# Mutating a nanobody against a Streptomyces anti-sigma factor antagonist

Target, the anti-sigma factor antagonist: MSTYSDLRIDVREEPGRVTVADVSGPLDLHTAPFLHQQLTRTLERNPALILNLAGVSFCDSSGLNTLIRLHRRAQDAGGRLMLAAPPAHLSRMLVRTGLDTVLHRYASVGEAQAQRPAR

Starting nanobody, numbered sequentially: QVQLVESGGGSVQAGGSLRLSCAASGNLLSAYVVGWFRQAPGKEREGVAALFTFDGRAYYADSVKGRFTVSLDNAKNTVYLQMNSLKPEDTALYYCAAGRTVRISLNLDPSDYSYWGQGTQVTVSA

The predicted pose of the binder on its target:
Amino acid sequence: MSTYSDLRIDVREEPGRVTVADVSGPLDLHTAPFLHQQLTRTLERNPALILNLAGVSFCDSSGLNTLIRLHRRAQDAGGRLMLAAPPAHLSRMLVRTGLDTVLHRYASVGEAQAQRPAR
Amino acid sequence: QVQLVESGGGSVQAGGSLRLSCAASGNLLSAYVVGWFRQAPGKEREGVAALFTFDGRAYYADSVKGRFTVSLDNAKNTVYLQMNSLKPEDTALYYCAAGRTVRISLNLDPSDYSYWGQGTQVTVSA
Repeated sequence: MSTYSDLRIDVREEPGRVTVADVSGPLDLHTAPFLHQQLTRTLERNPALILNLAGVSFCDSSGLNTLIRLHRRAQDAGGRLMLAAPPAHLSRMLVRTGLDTVLHRYASVGEAQAQRPAR
Repeated sequence: QVQLVESGGGSVQAGGSLRLSCAASGNLLSAYVVGWFRQAPGKEREGVAALFTFDGRAYYADSVKGRFTVSLDNAKNTVYLQMNSLKPEDTALYYCAAGRTVRISLNLDPSDYSYWGQGTQVTVSA
């Protein structure tokens, strides 16, 4: 098994809580379709999703496009994609492309969770 | 709470077959990976077989390839392990497991599995 190309997704779903997905590894041409496939399924069950990006080691245009597509899917389902803890390299890419004005970013999972009101 | 209950274990002679079943209480479709592990006395738990729930892709330990088949019946919320050509070294307590951690390369790492059954004994005599 190769750790260089391995993308790992850990989805935490609990009743009454926003879903959190922890992502580690690269987001590139080879891994982005897998991320899209898995999280599309997650969004179908709950359209409010926090995506923890702290473990993302690399992101190119394929990875970025996947984040945009997931954002649109969440919006279309009446929910929201929340990006938590994007690493510096990804944050710079979001600013450079202007996507920082579109995608909802938070410094941590905890901060993203705090934006959701308790019932 | 997710509960996993294994069944189908027993005693067989070498060369025989058994089919293990793992029934889940309500939540197997929410798991992203399901698998089978085994532990012989005095040994560490080892992975046997696993599959992705969304498309059924499977991965097997080298020691069981060609002899064991893992499968999922979504309608019955049940995972199966068909074990053919059984050998004495297959003797172990077999566990069903499910997890929400997925890797693009499916693997048999127990740390990726969050829910575990109690186990079912398989004994293969010479």

All structures and binding outcomes here are computed predictions, and none has been measured in an experiment.

## Variant 1

Problem: The starting nanobody, our first template, has no reliable placement on the target. What does L29W+S30L+Y59F+R103N, spanning all its CDR loops, do?

Solution: Predicted binding is weaker. The variant cannot be placed either, so contacts offer no explanation.

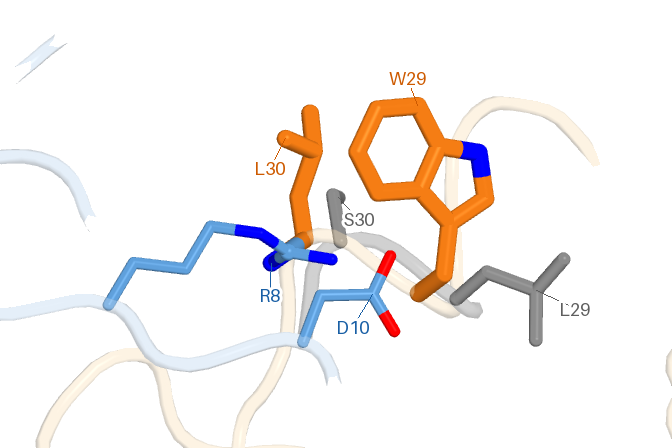
L29W and S30L near target R8 and D10, with the old binder overlaid on the new pose (old side chains gray, new orange, target blue). Each close-up shows one of several predicted models, with close polar atoms joined by dashes; the text follows the consensus of the predictions, so the two can differ.

## Variant 2

Problem: Does L29G alone, removing a CDR1 side chain whose contacts are unknown, make a difference?

Solution: Predicted affinity hardly moves, and the template stays. The G29 backbone hydrogen-bonds to target R41, without evident benefit.

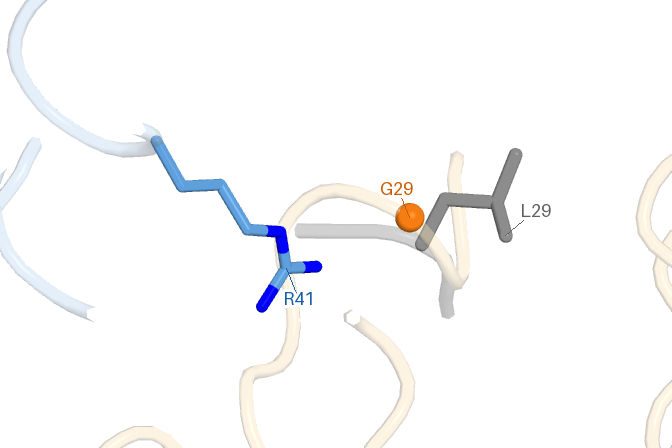
L29G beside target R41.

## Variant 3

Problem: V102F+L106F enlarges two CDR3 side chains with no established partners. How do the aromatic rings fare?

Solution: They are expected to hurt. No dependable pose emerges to show why.

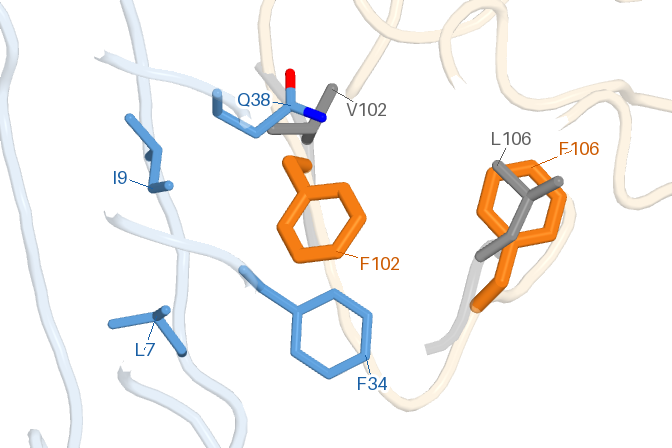
V102F+L106F with target L7, I9, F34 and Q38.

## Variant 4

Problem: What follows when T53E adds negative charge to CDR2, whose contacts are also unresolved?

Solution: The predicted effect is neutral. Placement remains uncertain, and the template keeps T53.

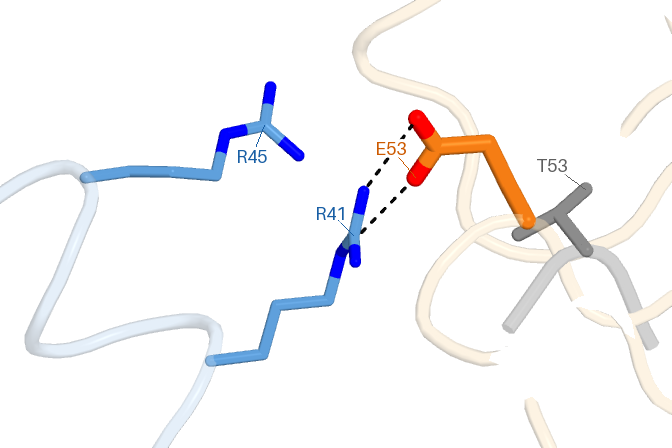
T53E with target R41 and R45.

## Variant 5

Problem: R100 in CDR3 has no defined contacts. What happens when R100N makes it shorter and uncharged?

Solution: Predicted affinity rises sharply, and this becomes the template. The nanobody now adopts a clear pose, with N100 hydrogen-bonded backbone to backbone with V11 in a target strand. Arginine's bulk or charge may have obstructed that pairing.

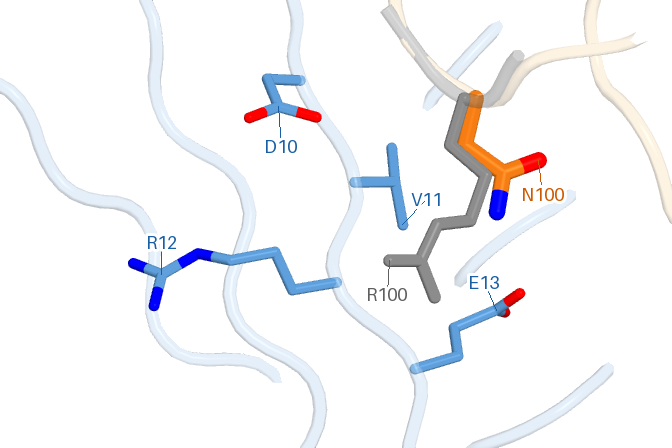
R100N with target D10, V11, R12 and E13.

## Variant 6

Problem: In CDR3, S105 makes backbone and side-chain hydrogen bonds to target D6, while L106 has no lasting contact. What does S105I+L106I do?

Solution: It is predicted to be harmful. I105 rests against D6 and keeps the backbone bond but loses the other. A hydrocarbon probably suits this acidic loop residue less than a hydroxyl does, though L106I may contribute.

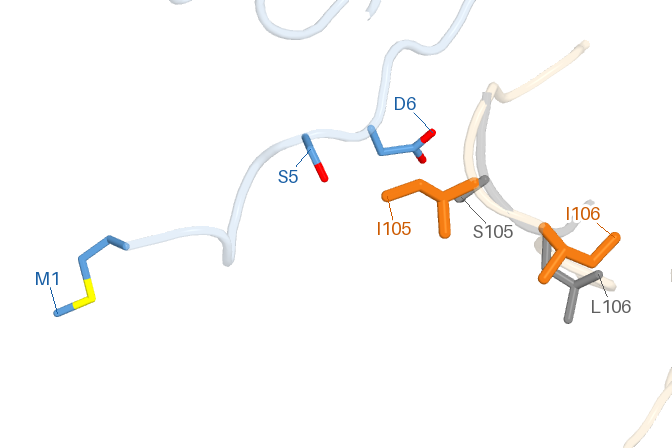
S105I+L106I with target M1, S5 and D6.

## Variant 7

Problem: In CDR1, A31 grazes target R41, while Y32 lies against target V11 and R45 and hydrogen-bonds to T42 and R45. How does A31E+Y32H fare?

Solution: Predicted binding is much weaker, and the pose becomes unreliable. Histidine may be too short to bridge strand and helix as tyrosine does, but the glutamate could also be responsible.

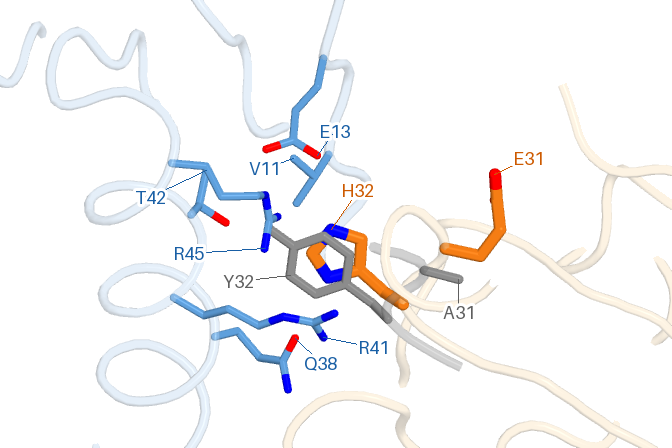
A31E+Y32H with target V11, E13, Q38, R41, T42 and R45.

## Variant 8

Problem: T101 in CDR3 touches target R8 and hydrogen-bonds to D10. What is the effect of T101H?

Solution: The predicted effect is strongly negative, leaving no settled pose. The small hydroxyl-bearing side chain likely fits against the strand in a way the larger ring cannot.

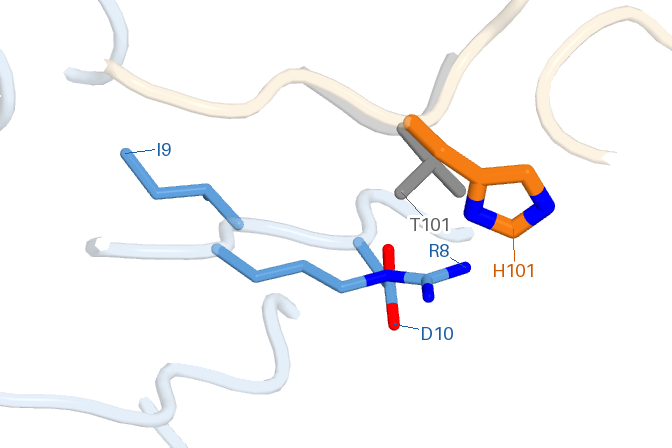
T101H with target R8, I9 and D10.

## Variant 9

Problem: F52 in CDR2 meets F34 on the target helix. What comes of trading its ring for a branched side chain with F52L?

Solution: Predicted binding is much stronger, and the template takes the mutation. L52 still meets target F34. Leucine may fit more comfortably, but the unchanged contact does not explain so large a gain.

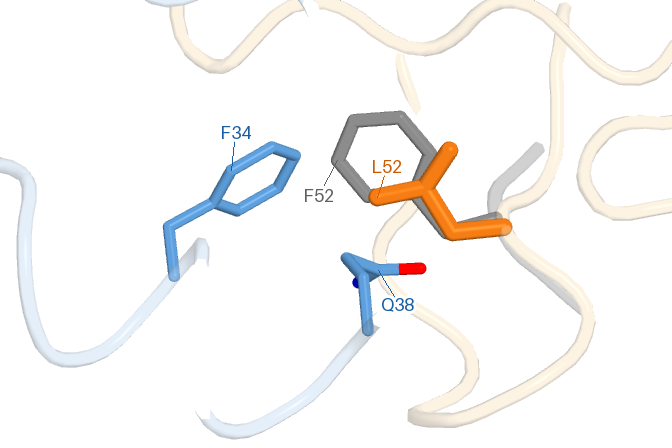
F52L with target F34 and Q38.

## Variant 10

Problem: The binder's L29 backbone bonds to target R41. Its V102 pairs backbones with target I9 and nestles among I9, F34 and Q38. What does L29S+V102E do?

Solution: Predicted affinity falls steeply, and the binder cannot be reliably placed. Burying a charge beside I9 and F34 is the likely cause, although neither mutation is tested alone.

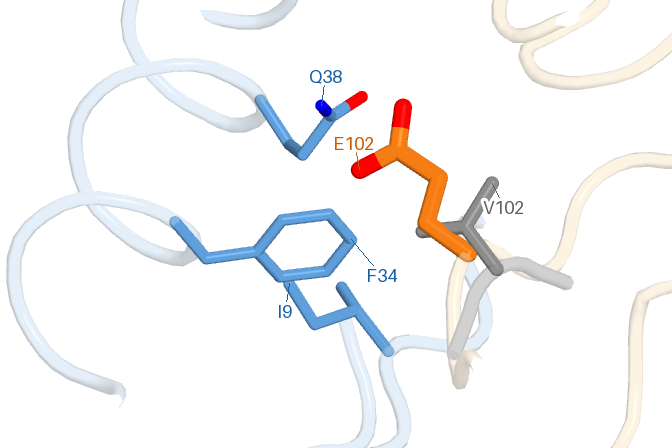
V102E overlaid on the earlier pose, with target I9, F34 and Q38.

## Variant 11

Problem: Neither L106 nor S114 in CDR3 consistently touches the target. Does L106N+S114K matter?

Solution: It is expected to help, and both mutations join the template. Neither new residue makes steady contact, but binder R57 gains a hydrogen bond to target Q37. The benefit may be indirect and cannot be assigned to either mutation.

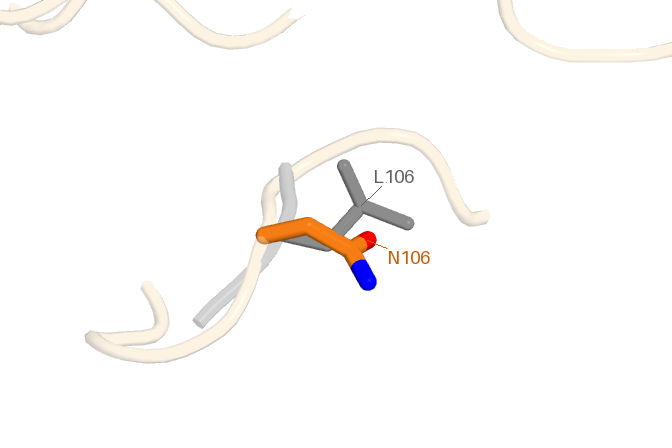
L106N, with no target residue near enough to draw.

## Variant 12

Problem: Binder A31 brushes target R41 and R45, and binder F54 covers helix residues F34, Q37, Q38 and R41. In CDR3, R103 forms a salt bridge with target D6 but sits against positively charged R8. Binder I104 pairs backbones with target L7 and touches D6, L7, H30, T31 and F34. How does A31F+F54A+R103K+I104A fare?

Solution: Predicted affinity rises, and all four enter the template. F31 remains peripheral, A54 touches only R41, and K103 stays against D6 and R8 without the salt bridge. A104 retains the L7 pairing and F34 contact, and both it and binder N106 gain backbone bonds to D6.

Binder R57 and T101 lose packing against target F34 and D10, respectively. Smaller side chains may let the backbone settle better despite these losses, but no single mutation can be credited.

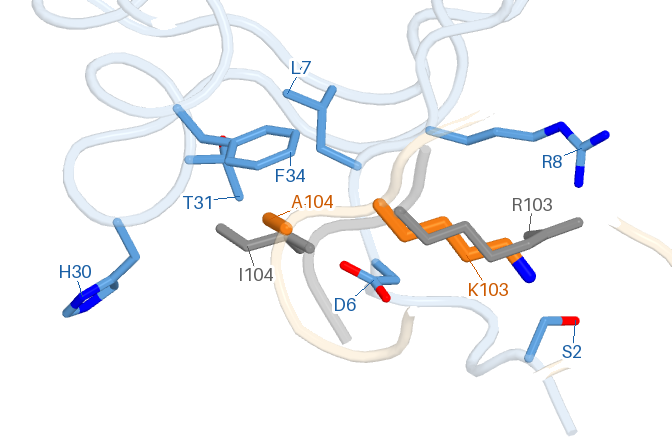
R103K and I104A with target S2, D6, L7, R8, H30, T31 and F34.

## Variant 13

Problem: Binder S105 still hydrogen-bonds to target D6. What happens when S105D puts an acid there?

Solution: The mutation is predicted to be harmless but offers no gain, so serine stays. D105 keeps the backbone bond and adds packing and hydrogen bonds with target Y4 and H30. Repulsion from D6 plausibly cancels these additions.

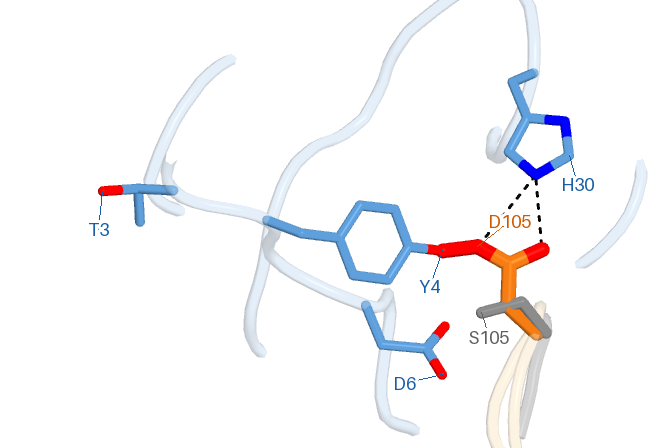
S105D with target T3, Y4, D6 and H30.

## Variant 14

Problem: Binder T101 bonds to target D10, binder K103 touches target D6, and both lie against target R8. What does T101D+K103Y do?

Solution: It is expected to hurt badly, and no clear pose survives. Aspartate probably turns the hydrogen bond with D10 into repulsion, and the bulky tyrosine may add strain.

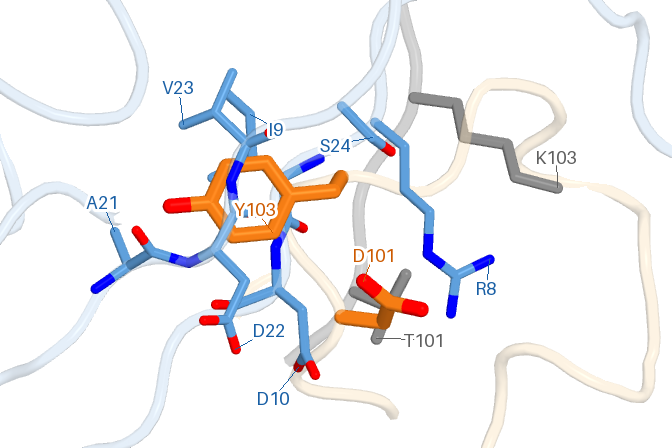
T101D+K103Y overlaid on the earlier pose, with target R8, I9, D10, A21, D22, V23 and S24.

## Variant 15

Problem: Binder Y32 now packs against target V11, E13, R41 and R45 and bonds to E13 and T42. Binder T101 engages target R8 and D10, Y59 skims target F34, and D109 has no regular partner. How does Y32M+Y59I+T101E+D109L fare?

Solution: Predicted binding is far weaker, with no trustworthy placement. Losing tyrosine's ring and hydroxyl and putting an acid beside D10 are both plausible causes, which this variant cannot separate.

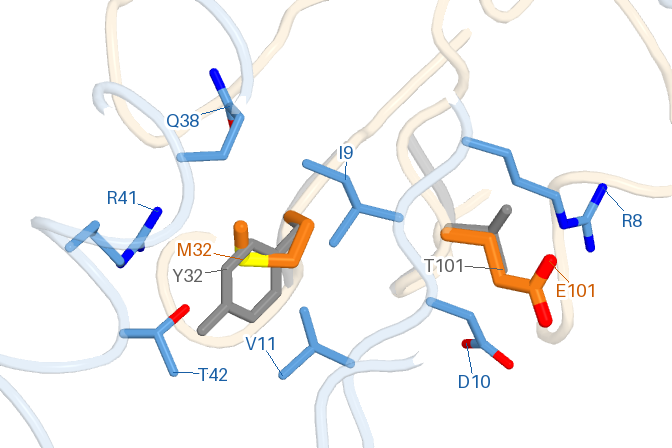
Y32M and T101E overlaid on the earlier pose, with target R8, I9, D10, V11, Q38, R41 and T42.

## Variant 16

Problem: In the binder, the S30 backbone bonds to target R45, Y32 bridges strand and helix, R57 bonds to target Q37, and D109 lacks stable contact. What does S30D+Y32I+R57K+D109P do?

Solution: The predicted effect is negative. D30 only grazes target R45, I32 scarcely reaches target V11 and Q38, and K57 loses hold of Q37. Binder L29 and N106 lose their backbone bonds to target R41 and D6. New packing of binder L52 on target Q38 and binder T101 on target D10 apparently cannot offset these combined losses.

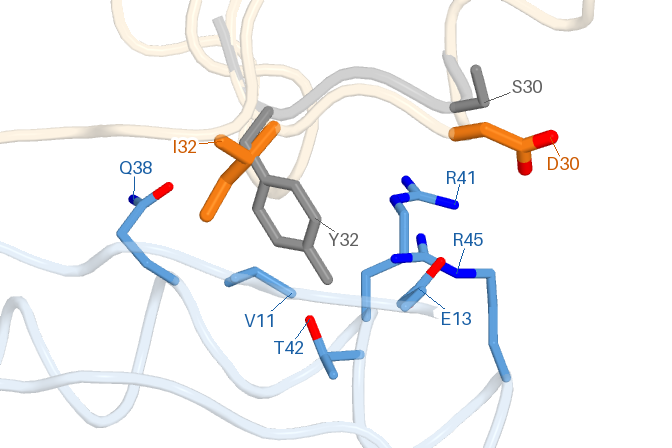
S30D and Y32I with target V11, E13, Q38, R41, T42 and R45.

## The final design and what the target wants

The best design is variant 12, which carries A31F+F52L+F54A+R100N+R103K+I104A+L106N+S114K. It has a confidently modelled interface and much stronger predicted binding than the start.

Final sequence: QVQLVESGGGSVQAGGSLRLSCAASGNLLSFYVVGWFRQAPGKEREGVAALLTADGRAYYADSVKGRFTVSLDNAKNTVYLQMNSLKPEDTALYYCAAGNTVKASNNLDPSDYKYWGQGTQVTVSA

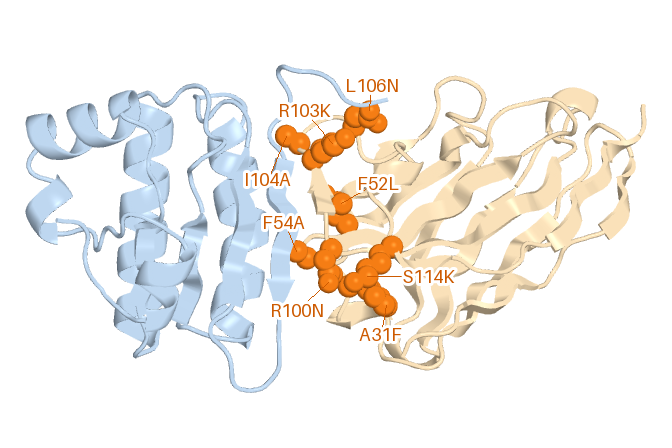
The final complex, with the target pale blue, the binder pale orange and side chains that differ from the start as orange spheres.

The predictions favor a CDR3 that runs along the target strand and adjoining loop, pairing the backbones of binder N100, V102 and A104 with target V11, I9 and L7. They prefer asparagine to arginine at 100, a small hydroxyl at 101 for target D10, and a compact hydrophobic residue at 102 for target I9 and F34. Alanine suffices at 104, and a polar residue suits 105, beside target D6.

Along the helix, they favor leucine over phenylalanine at binder position 52, against target F34. Combined mutations also suggest keeping binder Y32, whose ring and hydroxyl link strand to helix, and perhaps R57, which reaches target Q37.

The clearest thing to avoid is histidine at binder position 101. With less certainty, because they came with other mutations, the predictions also disfavor acids at 101 or 102, isoleucine at 105, and replacements for Y32.